# Fitting a nanobody to a YdhG-like protein

The target is a YdhG-like domain-containing protein from Hyphomicrobiales, possibly one domain of a longer chain. Its site consists mostly of loops and strands, with a tryptophan and tyrosines set among many arginines and lysines.

The binder is a 120-residue nanobody with three binding loops, CDR1, CDR2 and CDR3. Every structure and binding verdict here is computed, not measured.

Target sequence: MSRFDRDLDDLLARRPPGVATMSRALIATLRDIRPDLDATVRLGWGSVNFTHPRLGYLCCVYPGKEHAALVFADGRLLDHPRLVDDDKVKRVRWIPFAPGEAIPVDDIAILLAEAIALRS

Starting nanobody: EVQLVESGGGLVQPGRSLTLSCAASGFTIEMYAMGWYRQAPGKQRELVAAIHEEGAEYIDSVRGRFTISRDNAKNSIYLQMNSLRPEDTALYYCARMFAGNENNLEDTDWGQGTQVTVSS

Backbone model:
């Protein structure tokens, strides 16, 4: 069992099963779209971070109490109808996913490509 | 309105201990990554420790000496600093952090800081 798998189990242990399943599905989706990104569990941050080897941190999967969120570091500069914020954030945006929700793989691939292009 | 109030700083000799406290209001800390940053004169503000429900992370220079903890009932976090060294001298800030990015200072909420001075 890898360190990543152990840390991922720890990250998800206290989340509702539906959020845990959605989080794993999002992580798998991101890995399939961009296998060149480094995935790291950040237990002190409550997230799984995806870092480009040259361009740095791009996005994370954040398991919440009711949703798994796909969070974009430069989300303010991205354009997608599902990206949300709150009144206090200036740069990050996220897409919340409810348990069992369909994952829009093509939209996520476009968002990742845009996030990379912003840093290139 | 989000407020973070730090306390517990002071002047101590090398090798001694201090406990920093941070009382949060305007939000419930349970759902957020929280942390401590520090800033020495002429230096950039740097992460020291981060804590989420699932665990904690530390920078290498404090690992084994510092312990971050949280008390959800008091809506507070703490930093136990043992074996203090002169290089730990800094203004220490409590932070409400955004998922997965210690470098996103724009979206971080800060207290006013508490001074820790370690001197012979």
């Amino acid at each position: 069992m890898s360190r990543f798998d152990r840390d991922l189990d720890d990250l998800l242990a206290r989340r509702p099963p539906g959020v845990a399943t959605m989080s794993r599905a999002l992580i798998a989706t991101l890995r399939d779209i961009r296998p060149d990104l480094d995935a790291t569990v950040r237990l002190g941050w409550g997230s799984v971070n995806f870092t480009h080897p040259r361009l740095g941190y791009l996005c994370c999967v954040y398991p919440g109490k009711e949703h798994a969120a796909l969070v974009f570091a430069d989300g303010r500069l991205l354009d997608h109808p599902r990206l949300v914020d709150d009144d206090k954030v200036k740069r990050v945006r996220w897409i919340p996913f409810a348990p069992g929700e369909a994952i829009p793989v093509d939209d996520i691939a476009i968002l990742l490509a845009e996030a990379i292009a912003l840093r290139s | 309105e989000v407020q973070l109030v730090e306390s517990g700083g002071g002047l101590v000799q090398p090798g001694r201990s201090l406990t920093l406290s941070c009382a949060a209001s305007g939000f419930t800390i349970e759902m957020y990554a929280m942390g401590w940053y520090r800033q020495a004169p002429g230096k950039q503000r740097e992460l020291v420790a981060a804590i989420h429900e699932e665990g904690a992370e530390y920078i290498d220079s404090v690992r084994g000496r510092f312990t971050i903890s949280r008390d959800n009932a008091k809506n507070s976090i703490y930093l136990q600093m043992n074996s203090l060294r002169p290089e730990d001298t800094a203004l220490y800030y409590c932070a409400r952090m955004f998922a997965g990015n210690e470098n996103n200072l724009e979206d971080t909420d800060w207290g006013q800081g508490t001074q820790v001075t370690v001197s012979s």

Numbering runs sequentially along each chain, without an antibody scheme. Each round makes substitutions in the working design, meaning the best nanobody so far, and is judged against it.

## CDR1 and CDR3 beside the target's lysines

Round 1. Problem: Binder Met31 rests against target Lys65, and its backbone hydrogen-bonds to target Tyr62. Is predicted binding impaired by M31D?

Solution: Not at all; it is predicted to be enhanced. Asp31 trades those contacts for a salt bridge with Lys65, suggesting that negative charge suits this basic spot. M31D joins the working design.

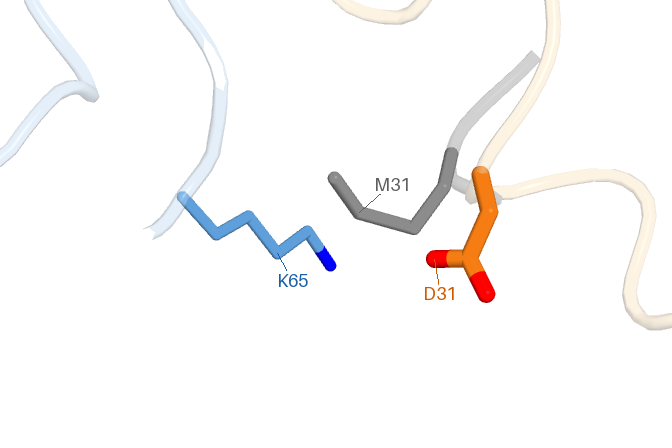
M31D beside target Lys65, with the old side chain gray, the new one orange and the target blue. These views use one predicted model apiece and draw its polar contacts as dashes; the discussion ignores those that don't recur across predictions.

Round 2. Problem: Binder Phe98 leans on target Val89. Does F98P make the modelled nanobody bind better?

Solution: No, it is predicted to bind far worse, so Phe98 stays. Pro98 only grazes target Trp45, and binder Ala99 loses its backbone hydrogen bond to target Tyr57. Proline restricts the backbone, which may unsettle CDR3 in this particular design.

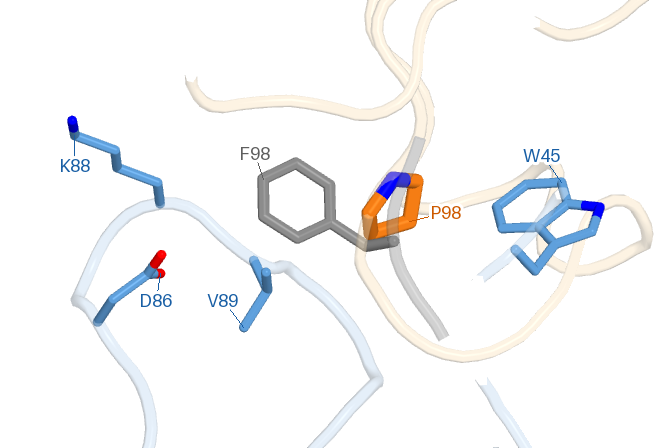
F98P with target Trp45, Asp86, Lys88 and Val89.

## CDR2 along the target's Gly44 loop

Round 3. Problem: Binder Ile51 shares a backbone hydrogen bond with target Gly44. Binder Glu57 forms a salt bridge with target Arg42 and hydrogen-bonds to the backbone of target Leu43 and Gly44. True or false: I51T+E57Q is expected to outperform the working design.

Solution: False, it is expected to underperform badly, and both substitutions are dropped. Thr51 keeps the backbone bond, but Gln57 loses the salt bridge and the Leu43 bond, and neighboring CDR2 packing loosens. The missing charge is a plausible cause, though Thr51 may contribute.

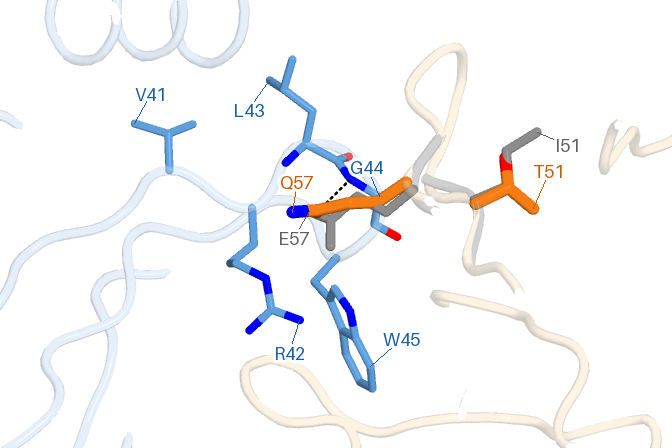
I51T+E57Q along target Val41 through Trp45.

Round 4. Problem: Binder Ala50 sits against target Gly44 and Trp45. Is predicted binding lost with A50P?

Solution: No, the prediction is a gain, and A50P is carried forward. Pro50 touches the same residues, while binder framework residue Leu47 now reaches Trp45. Binder Glu54 also switches its salt bridge from target Arg15 to Arg14. Proline's rigid, nonpolar ring probably helps shape a seat for the tryptophan.

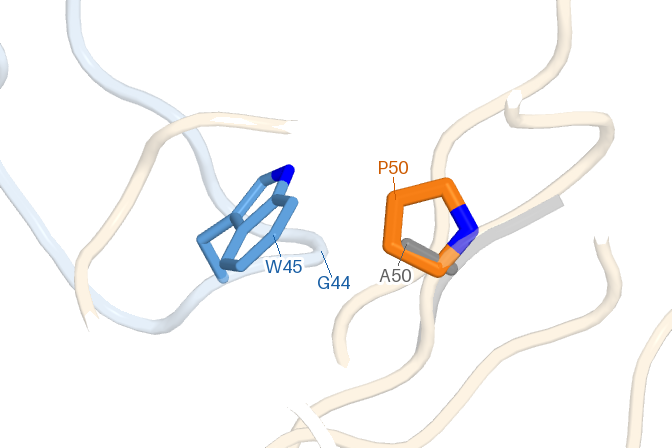
A50P against target Gly44 and Trp45.

Round 5. Problem: Binder Pro50 contacts target Gly44 and Trp45, and binder Glu54 pairs with target Arg14. Could P50A+E54F boost predicted affinity?

Solution: No, it reduces predicted binding, and the working design stands. Phe54 spreads over target Leu11, Arg14, Arg15, Leu43 and Gly46, but Ala50 touches only Trp45, which binder Leu47 no longer reaches. Losing the proline may outweigh the added packing, although the two effects are not separated here.

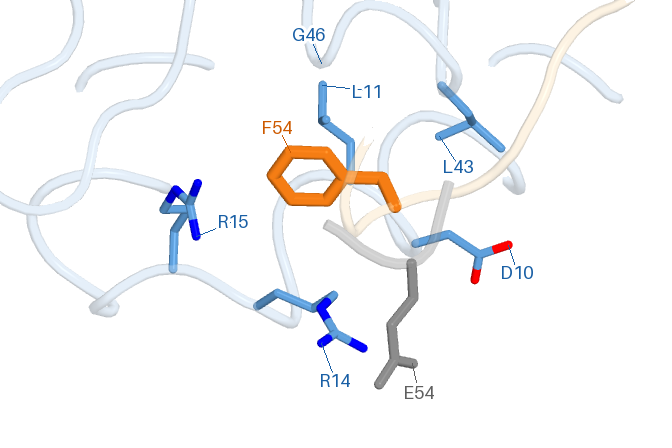
E54F among target Asp10, Leu11, Arg14, Arg15, Leu43 and Gly46.

## CDR3 and the end of CDR2

Round 6. Problem: Binder Phe98 now lies against target Lys88 and Val89. Is predicted binding impaired by F98P in this setting?

Solution: No, it is predicted to be roughly preserved, and the tie leaves Phe98 in place. Pro98 merely brushes target Trp45 and Val92. The working design differs from that of round 2 only by A50P, so Pro50 may steady the interface enough to absorb the change.

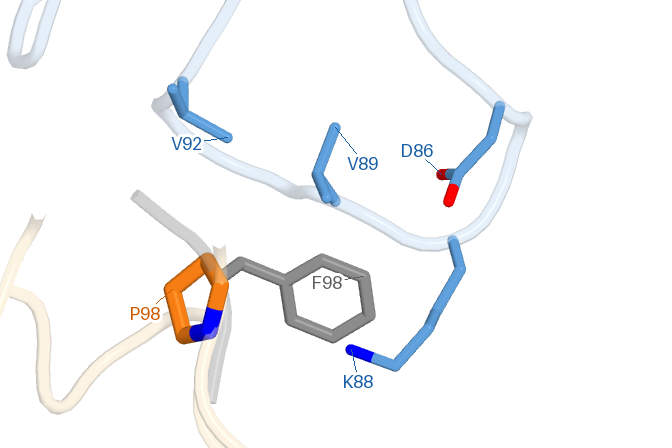
F98P with target Asp86, Lys88, Val89 and Val92.

Round 7. Problem: Binder Glu57 holds target Arg42 and the backbone of target Leu43 and Gly44. Does E57N make the modelled nanobody bind better?

Solution: No, it is predicted to bind far worse, and Glu57 stays. The variant cannot be placed reliably on the target, so its contacts are unknown. Asparagine is neutral, like the glutamine of round 3, and shorter, which suggests that this position needs charge and perhaps reach.

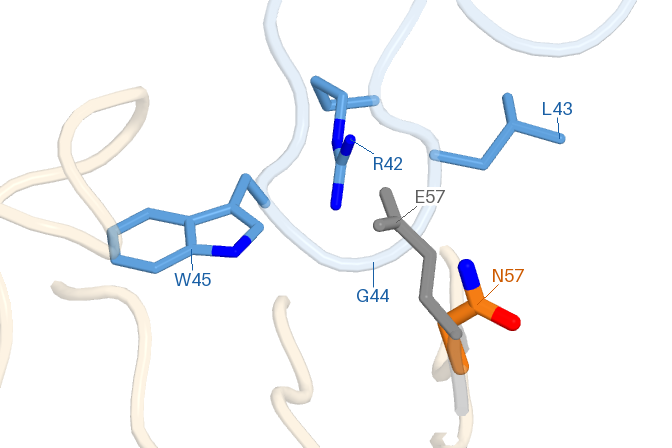
E57N near target Arg42, Leu43, Gly44 and Trp45.

Round 8. Problem: Binder Asp107 nestles beside target Val89 and hydrogen-bonds to the backbone of target Lys90, Arg91 and Val92. True or false: D107F is expected to outperform the working design.

Solution: False, it is expected to fall far behind and is discarded. The modelled complex is too uncertain to read contacts from. A small carboxylate can accept hydrogen bonds from several backbone amides, whereas phenylalanine's ring offers no substitute and probably crowds the loop.

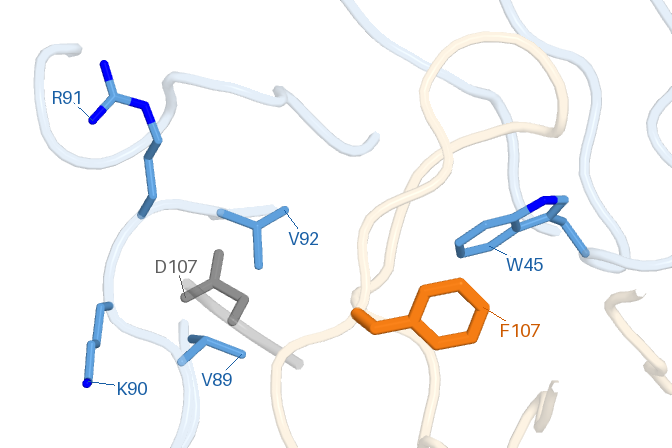
D107F laid onto the earlier design's pose, with target Trp45 and Val89 through Val92.

Round 9. Problem: Binder Met97 touches target Trp45, and binder Asn101 touches target Tyr57. Is predicted binding lost with M97L+N101S?

Solution: No, predicted binding rises, and both substitutions enter the working design. Leu97 stays on Trp45, while Ser101 only skims target Trp45 and Val92. Binder Asn104 gains contact with target Arg91, though some other contacts disappear. Leucine may fit the tryptophan better, or the smaller serine may let CDR3 resettle; neither can be credited alone.

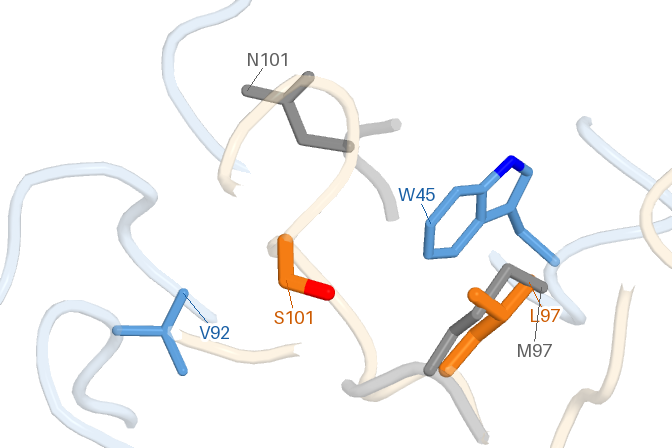
M97L+N101S near target Trp45 and Val92, with the old binder laid onto the new pose.

## Around the target's Trp45 and arginines

Round 10. Problem: Binder Pro50 meets target Gly44 and Trp45, while binder Glu106 pairs with target Arg76 and rests on target Lys90. Could P50S+E106A boost predicted affinity?

Solution: No, it lowers predicted binding, and neither is kept. Ser50 hydrogen-bonds to the Gly44 backbone but leaves Trp45, and binder His52 loses its backbone bond to Gly44. Ala106 has no salt bridge and scarcely reaches Lys90. Lost packing, lost charge or both could be responsible.

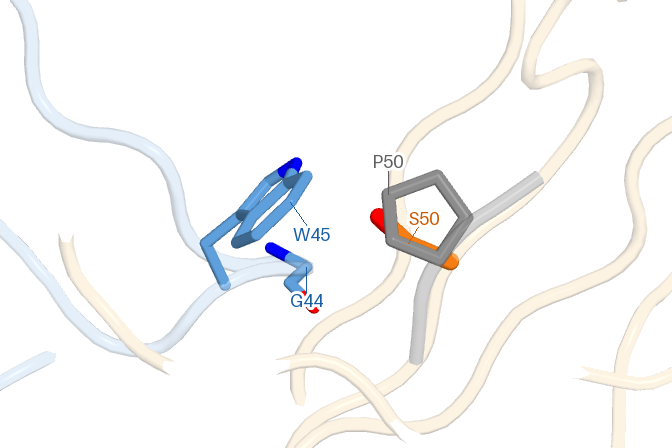
P50S beside target Gly44 and Trp45.

Round 11. Problem: Binder Glu53 forms salt bridges with target Arg14 and Arg15. Is predicted binding impaired by E53D?

Solution: No, predicted binding is about preserved, and Glu53 remains. Asp53 keeps both bridges and also presses against Arg14. The long, flexible arginines can presumably adjust to a shorter acid.

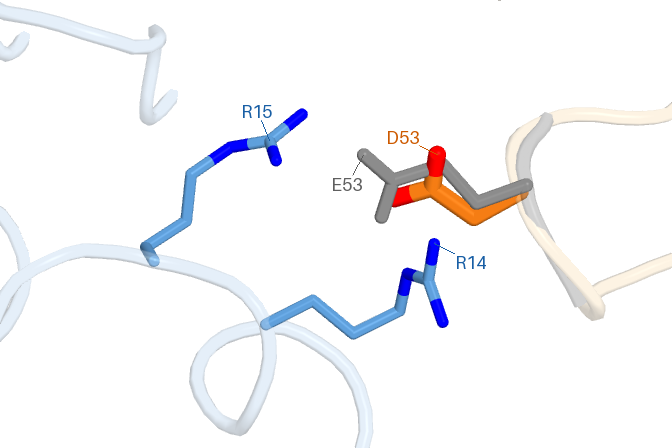
E53D with target Arg14 and Arg15.

Round 12. Problem: Binder Pro50 lies on target Gly44 and Trp45, and binder Ala99 on target Tyr62. Does P50A+A99P make the modelled nanobody bind better?

Solution: No, it is predicted to bind worse, and the pair is set aside. Pro99 still touches Tyr62, but Ala50 loses Trp45, which binder Ala33 now contacts. Suspicion falls on position 50, though this round alone cannot settle it.

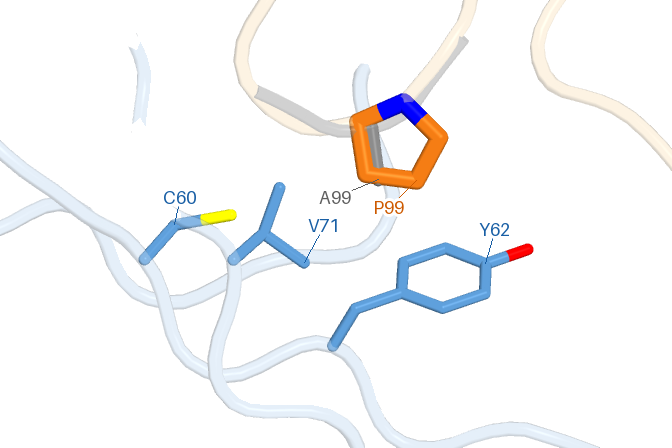
A99P with target Cys60, Tyr62 and Val71.

Round 13. Problem: Binder Gly55 makes only glancing contact with target Leu43 and Gly44. True or false: G55S is expected to outperform the working design.

Solution: False, the two are predicted to roughly tie, so Gly55 stays. Ser55 settles against Leu43, while binder His52 loses its hydrogen bond to target Tyr62. There seems to be room for a small side chain, but little reward.

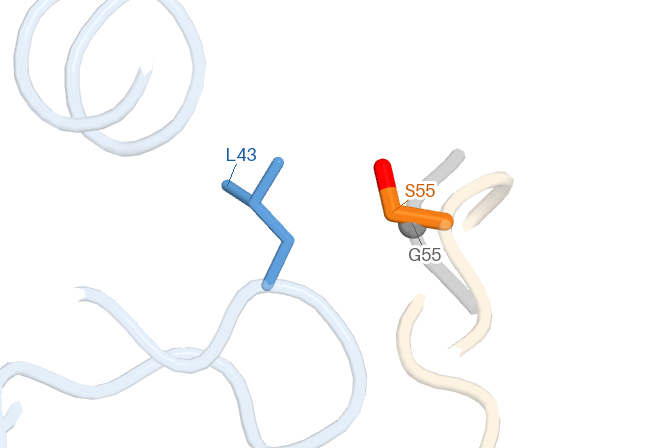
G55S beside target Leu43.

Round 14. Problem: Binder Glu102 forms a salt bridge with target Arg42 and lies along target Trp45. Is predicted binding lost with E102Y?

Solution: Yes, predicted binding declines steeply, and Glu102 is retained. Tyr102 contacts target Arg42, Trp45 and Tyr57, but the salt bridge is gone. As the variants at binder position 57 also suggest, Arg42 appears to need acidic partners, which aromatic packing does not replace.

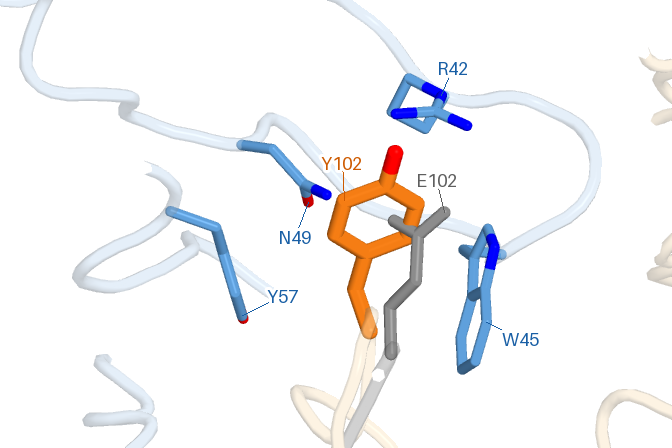
E102Y among target Arg42, Trp45, Asn49 and Tyr57.

Round 15. Problem: Binder Pro50 still rests on target Gly44 and Trp45. Could P50A alone boost predicted affinity?

Solution: No, it sharply reduces predicted binding, so Pro50 stays. Ala50 touches only Gly44. New contacts from binder Ala33 to Trp45, and from binder Glu54 to target Leu11 and Arg15, fail to compensate. Proline's shape and rigidity likely matter, and the milder loss in round 12 suggests that A99P is not the culprit there.

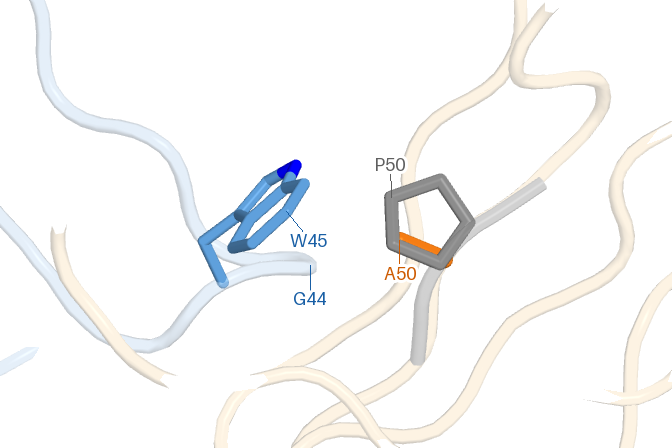
P50A beside target Gly44 and Trp45.

## Across the three CDRs

Round 16. Problem: Binder Phe98, now next to Leu97, contacts target Lys88 and Val89. Is predicted binding impaired by F98P here?

Solution: No, predicted binding holds about level, and the working design is unchanged. Pro98 keeps the Val89 contact, while binder Glu102 gains a hydrogen bond to target Asn49 and touches target Tyr57. As in round 6, the aromatic ring seems dispensable when the binder carries Pro50.

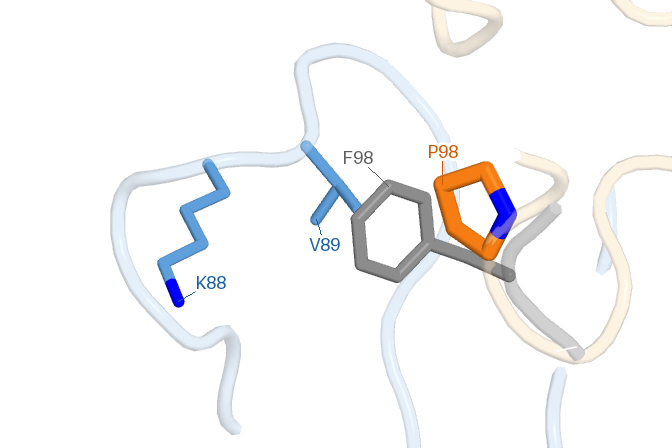
F98P with target Lys88 and Val89.

Round 17. Problem: Binder Asp31 forms a salt bridge with target Lys65. Does D31E make the modelled nanobody bind better?

Solution: No, predicted binding stays about the same, and Asp31 is kept. Glu31 hardly contacts Lys65, so the advantage of an acid over methionine may come from general electrostatic attraction more than from one precise bridge.

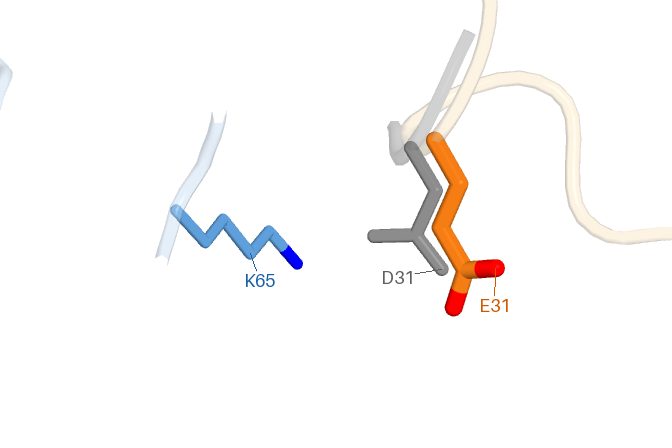
D31E beside target Lys65.

Round 18. Problem: Binder His52 fits against target Gly44, Trp45, Gly46 and Tyr62, hydrogen-bonds to Tyr62 and shares a backbone bond with Gly44. True or false: H52L is expected to outperform the working design.

Solution: False, the prediction is a near tie, and His52 remains. Leu52 keeps only the backbone bond, and binder Ile51 loses its own to Gly44. Gains elsewhere, including a bond from binder Glu102 to target Asn49, may compensate, but the contacts do not fully explain the tie.

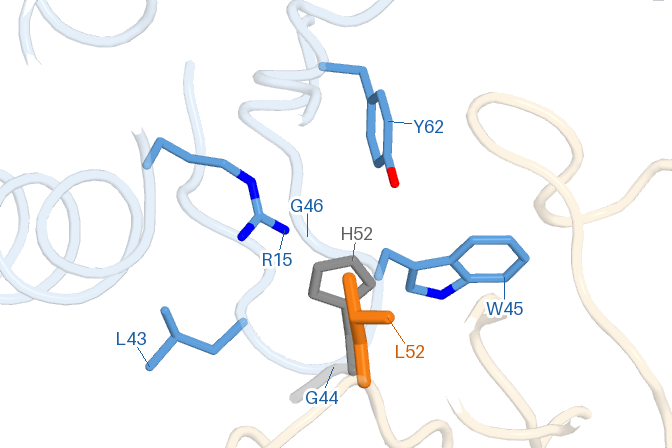
H52L with target Arg15, Leu43, Gly44, Trp45, Gly46 and Tyr62.

## The whole interface

The best design overall is that of round 9, carrying M31D+A50P+M97L+N101S. It is predicted to bind far better than the starting nanobody.

Final nanobody: EVQLVESGGGLVQPGRSLTLSCAASGFTIEDYAMGWYRQAPGKQRELVAPIHEEGAEYIDSVRGRFTISRDNAKNSIYLQMNSLRPEDTALYYCARLFAGSENNLEDTDWGQGTQVTVSS

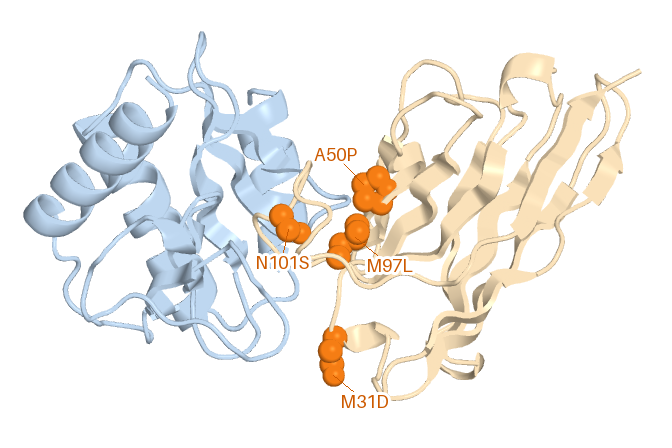
The final complex, with the target pale blue, the binder pale orange and the side chains that differ from the start as orange spheres.

The predictions favor a binder that surrounds target Trp45 with compact nonpolar side chains and meets the basic surface around it with acids. Binder position 50 prefers proline, while Leu97 and Ser101 are supported only as a pair. Binder Glu57 and Glu102 engage target Arg42, and binder Asp107 holds the backbone of target Lys90 through Val92. Either acid serves at binder positions 31 and 53.

The predictions tolerate leucine at binder position 52 and serine at 55, and accept proline at 98 only in designs with Pro50. They argue against alanine or serine at 50, and against trading the acids at 57, 102 or 107 for neutral or aromatic side chains, even when the replacement touches more of the target.